# Editing a minibinder against a DUF5675 domain protein

The target, from an Alteromonas DUF5675 domain-containing protein: MKLWLNRLSTDNQGTPGHLFLGPWTAHTLELPWRDNQPNISCIPAGEYPIRLVKTRKPIGGRSHLYLIENVPGRTSILFHAGTFAGNKDEGFKTSVLGCVLTGYRTGSYQNQRAIFDTRRAVGDMLAILGGKPSTLIITNGWEKTHD

The starting 84-residue minibinder: NAKEEFNKKIKKIEKMPIEQQNLEVSKLRIEFKMKKIKEDPELMKEIKEGKVDPIDVIFDVLDMYPLSIEEIKKLADKYEKLFQ

A model of the two together, with the target as the first chain:
């Protein structure tokens, strides 16, 4: 079973998206697209293997999370819980340095885009995948493929 | 002590309508967790040094409970002042 992440837009408050895994769906939030620069950008659109890994420290109460593999110039890009993915250089909050936040509700806090119910959404994604390797497809919804 | 005070508050909450009970229990558990965080010297050192943003700590706690977005915002404002 493959994951599909379709991103809706990208700006200084982040890159919101929809994540699909068969009939299951959730919201995502990633950093703005800033040319795949480490620690400040979301990762490139494309196709990536993903696998379950054990992290050094728990994130959102979990020590086993899915890693996105084979990202050029990036390491440790995970799906995990958290709230913000803004451009820190422009004064916005961020909980990530390139990871994909996953949650069931969207909203804002102090005029910044936020994502909520992230512990539960990550937990449900993990349960559906069952620890098995999978494939992630990321598309930028603002970009059309034309002949 | 803190556990005895917690139990007294729970008994008062149990007299409320059931819908209100869930919210008040969540608020009380959040308060307890935030007190424990404030008492953690290693975490407080990391916050002071800028290695951990307290807003991330606050939202991680709030994300554990079934709160409306309005309630999340109110509690985030309350606890953000705790680290100022």
């Amino acid at each position: 079973m493959k994951l599909w992440l379709n991103r809706l837009s990208t700006d200084n408050q982040g890159t919101p998206g929809h994540l699909f895994l068969g009939p299951w769906t959730a919201h995502t939030l990633e950093l703005p697209w800033r040319d795949n620069q480490p620690n400040i950008s979301c990762i490139p659109a494309g196709e990536y293997p993903i696998r379950l890994v054990k992290t050094r420290k728990p994130i959102g109460g979990r020590s086993h999370l899915y890693l996105i593999e084979n990202v050029p110039g990036r390491t440790s890009i995970l799906f995990h819980a958290g709230t913000f993915a803004g451009n820190k250089d422009e004064g916005f909050k961020t909980s990530v340095l390139g990871c994909v936040l996953t949650g069931y509700r969207t909203g804002s806090y102090q005029n910044q885009r936020a994502i909520f119910d992230t512990r539960r959404a990550v937990g449900d994604m993990l349960a559906i995948l069952g620890g098995k390797p999978s494939t992630l497809i990321i598309t930028n919804g603002w970009e059309k493929t034309h002949d | 002590n803190a556990k005895e005070e917690f139990n007294k508050k729970i008994k008062k909450i149990e007299k409320m309508p059931i819908e209100q009970q869930n919210l008040e229990v969540s608020k009380l558990r959040i308060e307890f967790k935030m007190k424990k965080i404030k008492e953690d010297p290693e975490l407080m050192k990391e916050i002071k040094e800028g290695k951990v943003d307290p807003i991330d700590v606050i939202f991680d706690v709030l994300d554990m409970y079934p709160l409306s977005i309005e309630e999340i915002k109110k509690l985030a404002d309350k606890y953000e002042k705790l680290f100022q």

The site combines an aromatic patch (target Phe84, Tyr109 and Phe116) with two polar stretches, the Lys93 to Ser95 loop and Asp117 to Arg119, where a loop enters a helix. The binder covers it with helices 4 and 5. All structures and binding effects here are computed, and none has been tested experimentally.

Each round edits the best design so far, called the reference.

## Round 1: Asp56→His, Asp77→Ile, Glu80→Ser

There is reason to expect that these edits make binding much weaker. In the starting design, Asp56 hydrogen-bonds to target Ser95, Asp77 to target Tyr109, and Glu80 to target Tyr109 and Gln110. With all three carboxylates gone, the binder cannot be placed reliably, and no single edit can be blamed.

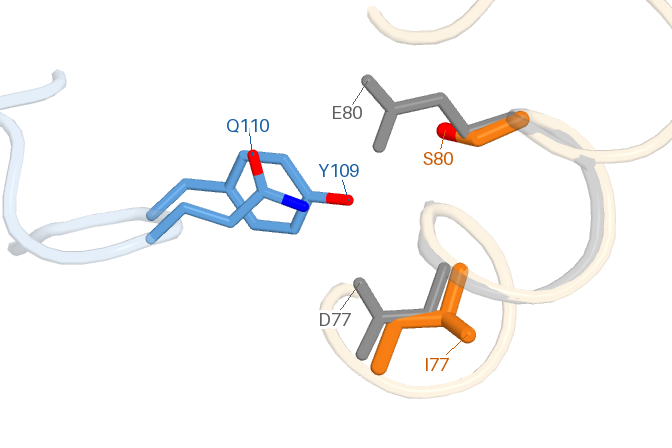
Asp77→Ile and Glu80→Ser overlaid on the starting pose near target Tyr109 and Gln110, with old side chains gray, new ones orange and target residues blue. The close-ups each come from a single predicted structure, whose polar contacts are dashed; the description keeps to bonds found in a majority of the models.

## Round 2: Glu80→Lys

If Glu80→Lys is introduced, binding is predicted to improve. This helix 5 position still hydrogen-bonds to target Gln110 but no longer to Tyr109. Losing a bond hardly explains a gain, though lysine's charge or reach may suit this spot. The variant becomes the reference.

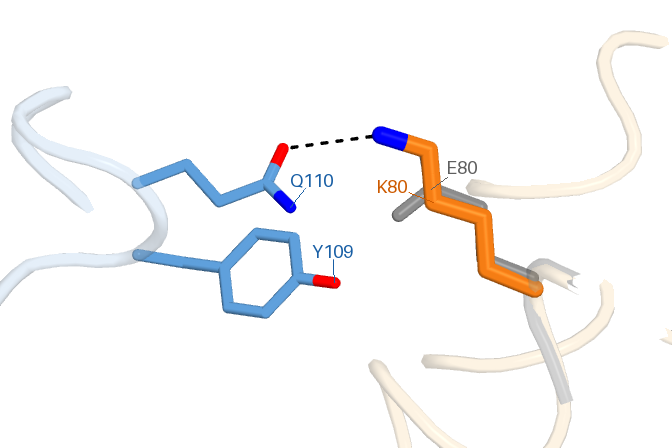
Glu80→Lys beside target Tyr109 and Gln110.

## Round 3: Phe59→Asn

The Phe59→Asn variant is likely to bind far less avidly than the reference. From helix 4, Phe59 nestles among target Thr83, Phe84, Tyr109 and Phe116. A small polar amide presumably cannot fill that largely aromatic space, and no dependable pose emerges.

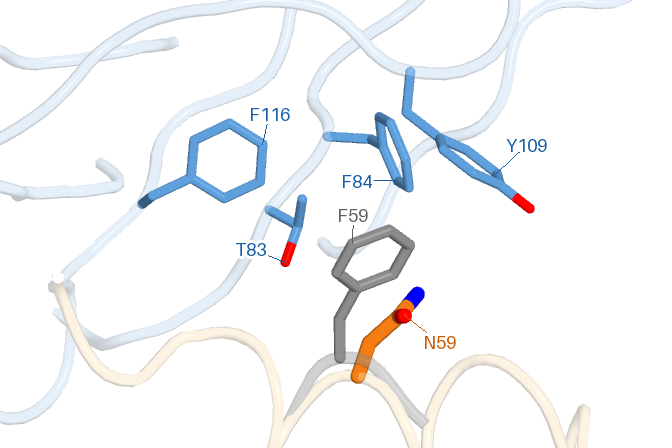
Phe59→Asn overlaid on the reference pose among target Thr83, Phe84, Tyr109 and Phe116.

## Round 4: Glu19→Lys, Gln21→Glu, Asn22→Ser

For this variant, the modeled interface binds better, and all three edits carry forward. These binder loop positions make no lasting target contact before or after. The pose shifts, however, and binder Asp63 no longer sits close to the like-charged target Asp117. Reduced repulsion is a possible, indirect explanation.

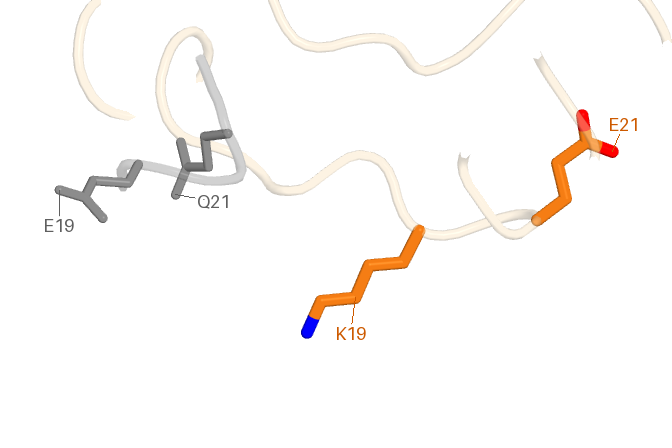
Glu19→Lys and Gln21→Glu, with the old binder overlaid on the new pose.

## Round 5: Phe6→Tyr, Leu67→Arg, Ile72→Val

We can expect these edits to make binding much weaker. In the current reference, Phe6 on helix 1 rests against target His18, Phe20 and Thr25, the Leu67 backbone hydrogen-bonds to target Arg105, and Ile72 leans on target Phe116. The variant shifts and holds none of these contacts, which probably accounts for the loss.

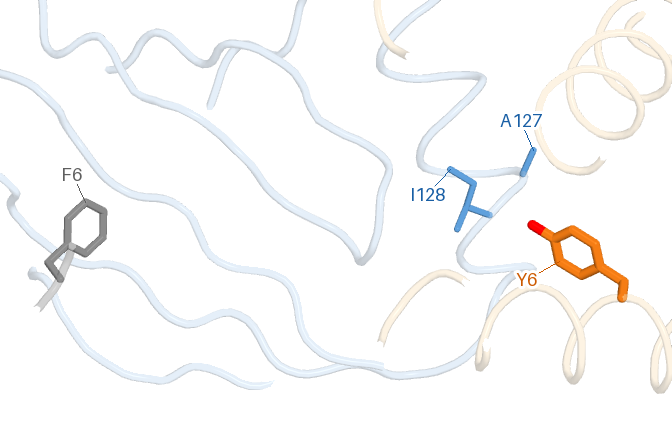
Phe6→Tyr near target Ala127 and Ile128, with the old binder overlaid on the new pose.

## Round 6: Leu67→Tyr

If Leu67→Tyr is introduced, predicted binding weakens. This loop residue keeps its backbone hydrogen bond to target Arg105, and binder Lys9, Ile10 and Glu14 even gain contacts with target Thr25, Tyr104 and Arg105, respectively. The contacts do not explain the decline.

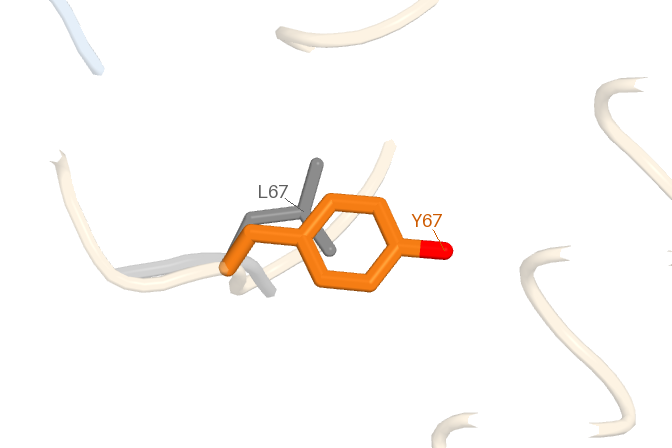
Leu67→Tyr in the binder.

## Round 7: Glu14→Met, Phe59→Gln, Leu67→Tyr

This variant is likely to bind far less avidly, and its placement is uncertain. In the reference, Glu14 on helix 1 only grazes the target, whereas Phe59 fills the aromatic patch. Another amide at position 59 is the natural suspect, although Leu67→Tyr is also unfavorable alone.

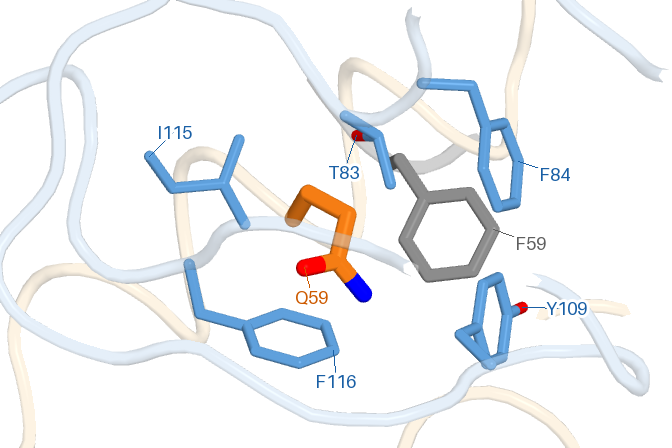
Phe59→Gln among target Thr83, Phe84, Tyr109 and Phe116.

## Round 8: Asp60→Glu, Asp77→Leu, Lys80→Ser

For this combination, computed binding is far worse, with no convincing pose. The reference has a salt bridge from Asp60 to target Arg119, and hydrogen bonds from Asp77 and Lys80 to target Tyr109 and Gln110, respectively. Glutamate keeps the charge but adds length, leucine's side chain cannot hydrogen-bond, and serine has little reach. Any of these could contribute.

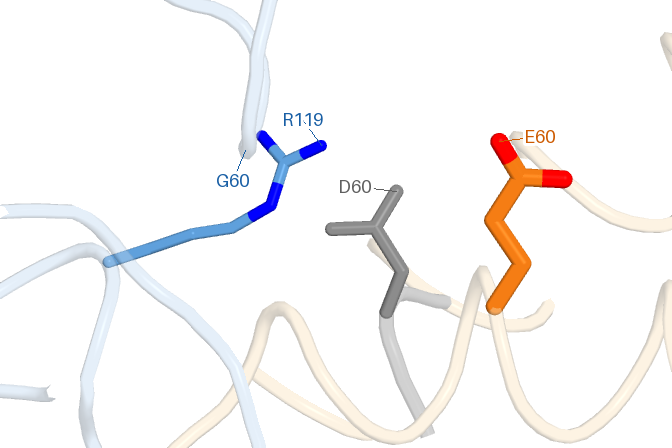
Asp60→Glu overlaid on the reference pose near target Gly60 and Arg119.

## Round 9: Ile18→Glu, Asp56→Asn, Met64→Gln

There is reason to expect that these edits strengthen binding, and the variant becomes the reference. The pose shifts, and position 56 on helix 4 trades its hydrogen bond to target Ser95 for one to the Thr94 backbone, while still lying against Ser95. Unlike aspartate, asparagine can donate a side-chain hydrogen bond, which may suit this loop. Gln64 rests on target Arg119 just as methionine does, and binder position 18 has no persistent contact either way. The gain cannot be assigned to one edit.

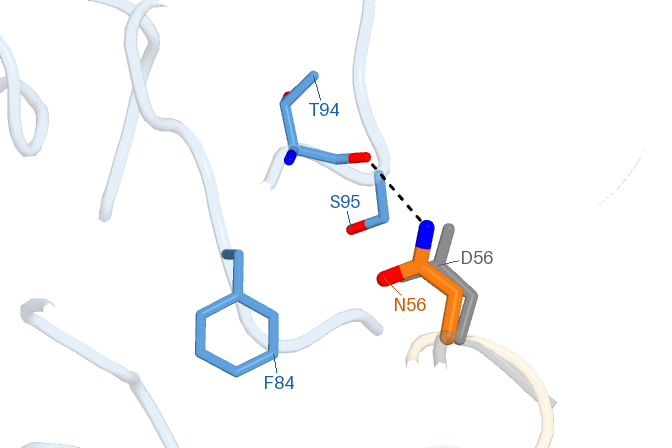
Asp56→Asn beside target Phe84, Thr94 and Ser95.

## Round 10: Asp63→Glu, Ile72→Val, Ala76→Leu

If these edits are introduced, binding is expected to weaken sharply. Asp63 on helix 4 hydrogen-bonds to the backbone of target Asp117, Thr118 and Arg119 and to the Thr118 side chain, much like a helix cap. Ile72 and Ala76 sit against target Phe116 and Tyr109, respectively. The variant has no reliable pose, perhaps because three closely fitted side chains change size together.

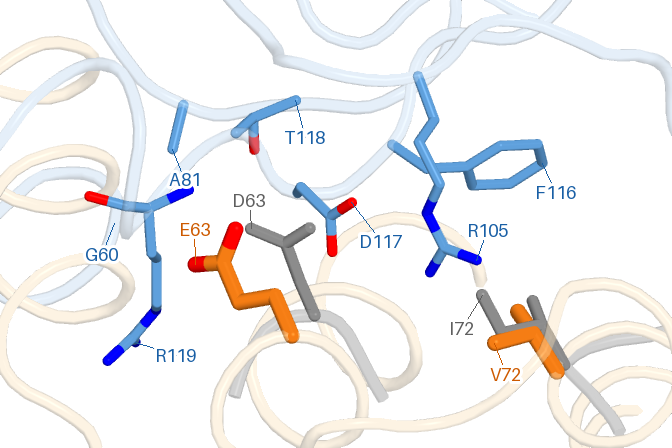
Asp63→Glu and Ile72→Val overlaid on the reference pose near target Phe116 through Arg119.

## Round 11: Asn56→Glu, Gln64→Glu, Ile72→Met

This variant is likely to bind much less avidly than the reference, yet its contacts look attractive. Glu56 exchanges the bond to target Thr94 for bonds to Ser95 and the Thr83 and Phe84 backbone. Glu64 adds a salt bridge to target Arg119, binder Asp53 gains one to target Lys93, and Met72 stays on target Phe116. Binder Lys80 does lose its bond to target Gln110, but the contacts leave so large a drop unexplained.

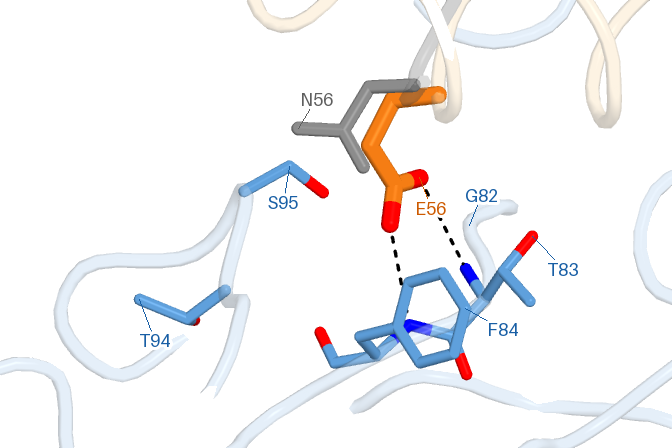
Asn56→Glu near target Thr83, Phe84, Thr94 and Ser95.

## Round 12: Glu18→Gly

For the Glu18→Gly variant, the modeled interface binds about the same, so the reference stands. Neither residue engages the target steadily from this binder loop. Binder Asn56 picks up a hydrogen bond to target Ser95 without evident benefit.

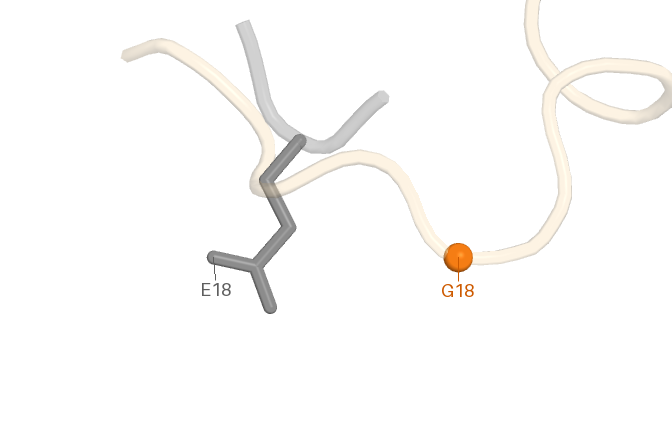
Glu18→Gly, with the old binder overlaid on the new pose.

## Round 13: Ile10→Leu, Lys38→Leu, Asn56→Glu

We can expect these edits to make binding weaker. Positions 10 and 38, on binder helices 1 and 2, have no sustained target contact in either form. Glu56 bonds to target Ser95 instead of the Thr94 backbone, and binder Asp53 again pairs with target Lys93. Together with round 11, this hints that glutamate suits position 56 less well than asparagine, though neither round isolates it.

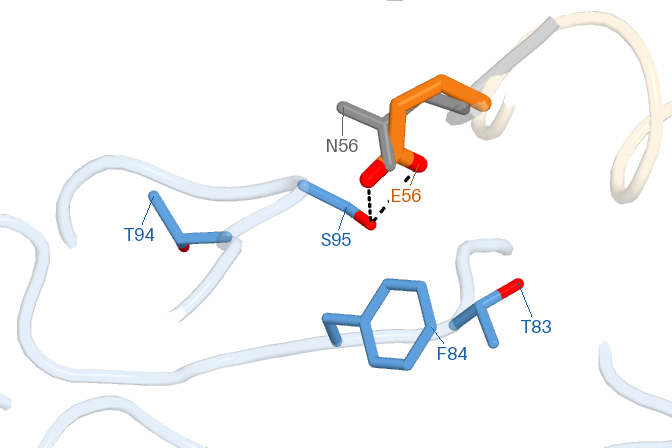
Asn56→Glu beside target Thr83, Phe84, Thr94 and Ser95.

## Round 14: Asp60→Glu, Asp63→Glu, Leu67→Tyr

If these edits are introduced, predicted binding falls steeply. Glu63 reproduces the aspartate's hydrogen bonds, but Glu60 loses the salt bridge and merely brushes target Arg119, and Tyr67 lets go of target Arg105. Those losses may outweigh a new bond from binder Asn56 to target Ser95, and the more flexible Glu63 could carry its own cost.

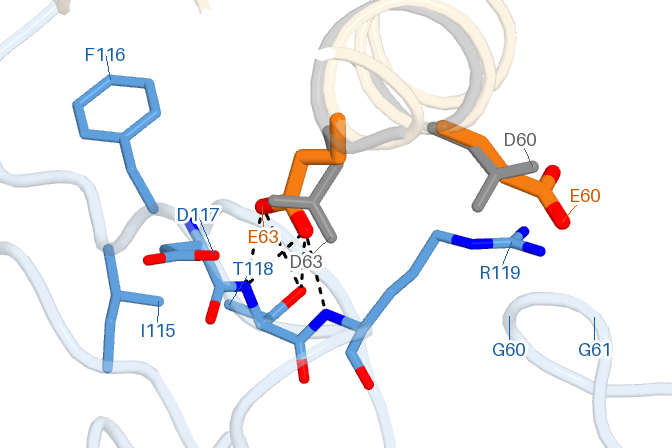
Asp63→Glu and Asp60→Glu near target Gly60, Gly61 and Ile115 through Arg119.

## Round 15: Ile10→Ala

The Ile10→Ala variant is likely to bind about as well as the reference, and is not kept. Ile10 has no steady partner, and alanine only skims target Thr25. The pose shifts and binder Phe6 settles on target Phe20, suggesting that helix 1 contacts can vary here with little consequence.

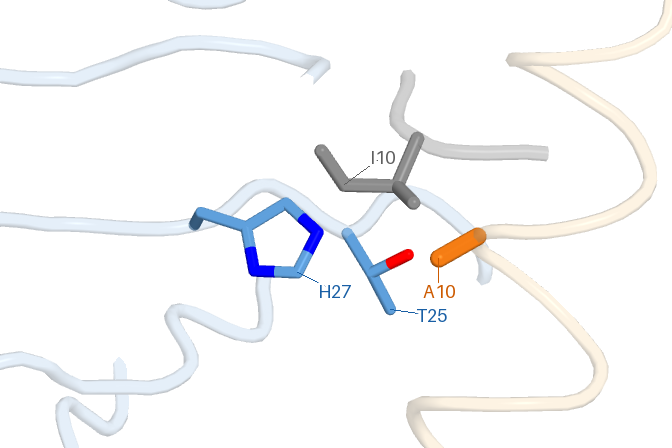
Ile10→Ala near target Thr25 and His27, with the old binder overlaid on the new pose.

## Round 16: Asp63→Gln

For the Asp63→Gln variant, computed binding is far worse, and no trustworthy pose remains. This edit isolates the residue that grips target Asp117 through Arg119. A carboxylate suits the exposed backbone NH groups at the start of a helix, and the longer, neutral glutamine is probably a poor substitute.

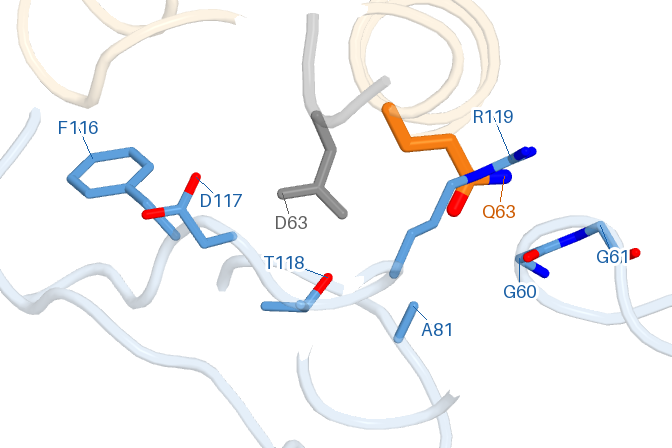
Asp63→Gln overlaid on the reference pose near target Asp117, Thr118 and Arg119.

## Round 17: Phe6→Leu, Ser68→Ala, Asp77→Leu

There is reason to expect much weaker binding from these edits, which leave the pose unresolved. In this reference, Phe6 has no lasting contact and loop residue Ser68 scarcely reaches target Arg105, while Asp77 both hydrogen-bonds to and lies against target Tyr109. Every variant with an aliphatic residue at 77 fares badly, pointing to the aspartate, although each carries other edits.

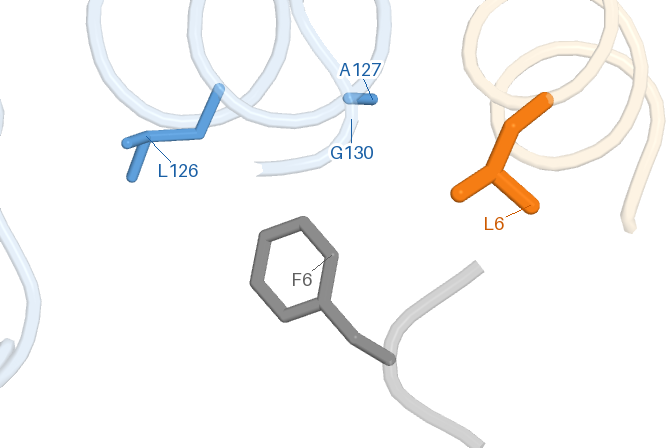
Phe6→Leu overlaid on the reference pose near target Leu126, Ala127 and Gly130.

## Round 18: Lys73→Tyr

If Lys73→Tyr is introduced, binding is predicted to stay about the same, so lysine remains. Both residues, on helix 5, hydrogen-bond to the target Ser108 backbone and touch Tyr109. Tyrosine adds packing against target Ser108 and Phe116, but binder Asp63 and Asp77 lose theirs against target Arg119 and Tyr109, respectively. The changes may cancel.

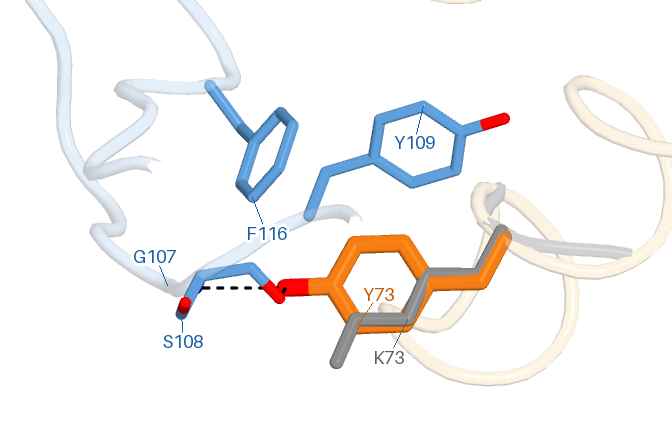
Lys73→Tyr beside target Ser108, Tyr109 and Phe116.

## The final design and what the target wants

The best design comes from round 9: NAKEEFNKKIKKIEKMPEKQESLEVSKLRIEFKMKKIKEDPELMKEIKEGKVDPINVIFDVLDQYPLSIEEIKKLADKYKKLFQ

It carries Ile18→Glu, Glu19→Lys, Gln21→Glu, Asn22→Ser, Asp56→Asn, Met64→Gln and Glu80→Lys. Its interface is confidently modeled, and its predicted binding is far better than the starting design's.

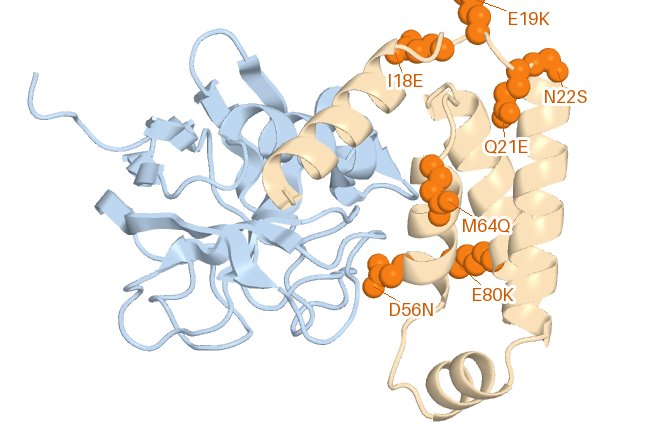
The final complex, with the target pale blue, the binder pale orange and side chains that differ from the start as orange spheres.

The predictions favor two anchors on binder helix 4, each supported by a single edit: phenylalanine at 59 for the target's aromatic patch, and aspartate at 63 for the backbone of target Asp117 through Arg119. Combined edits suggest, less firmly, a short acid at 60 for target Arg119 and neutral amides at 56 and 64.

On helix 5, they favor lysine over glutamate at 80, facing target Gln110, and probably aspartate at 77 for target Tyr109. The best design keeps nonpolar Ile69, Ile72 and Ala76 against the target's rings, while position 73 accepts lysine or tyrosine. The binder loop around 19 to 22 appears to matter indirectly.

The predictions argue against amides at either anchor and tyrosine in place of Leu67, and more tentatively against glutamate at 56, 60 or 63, valine at 72 and aliphatic residues at 77. Extra contacts alone do not ensure better predicted binding to this target.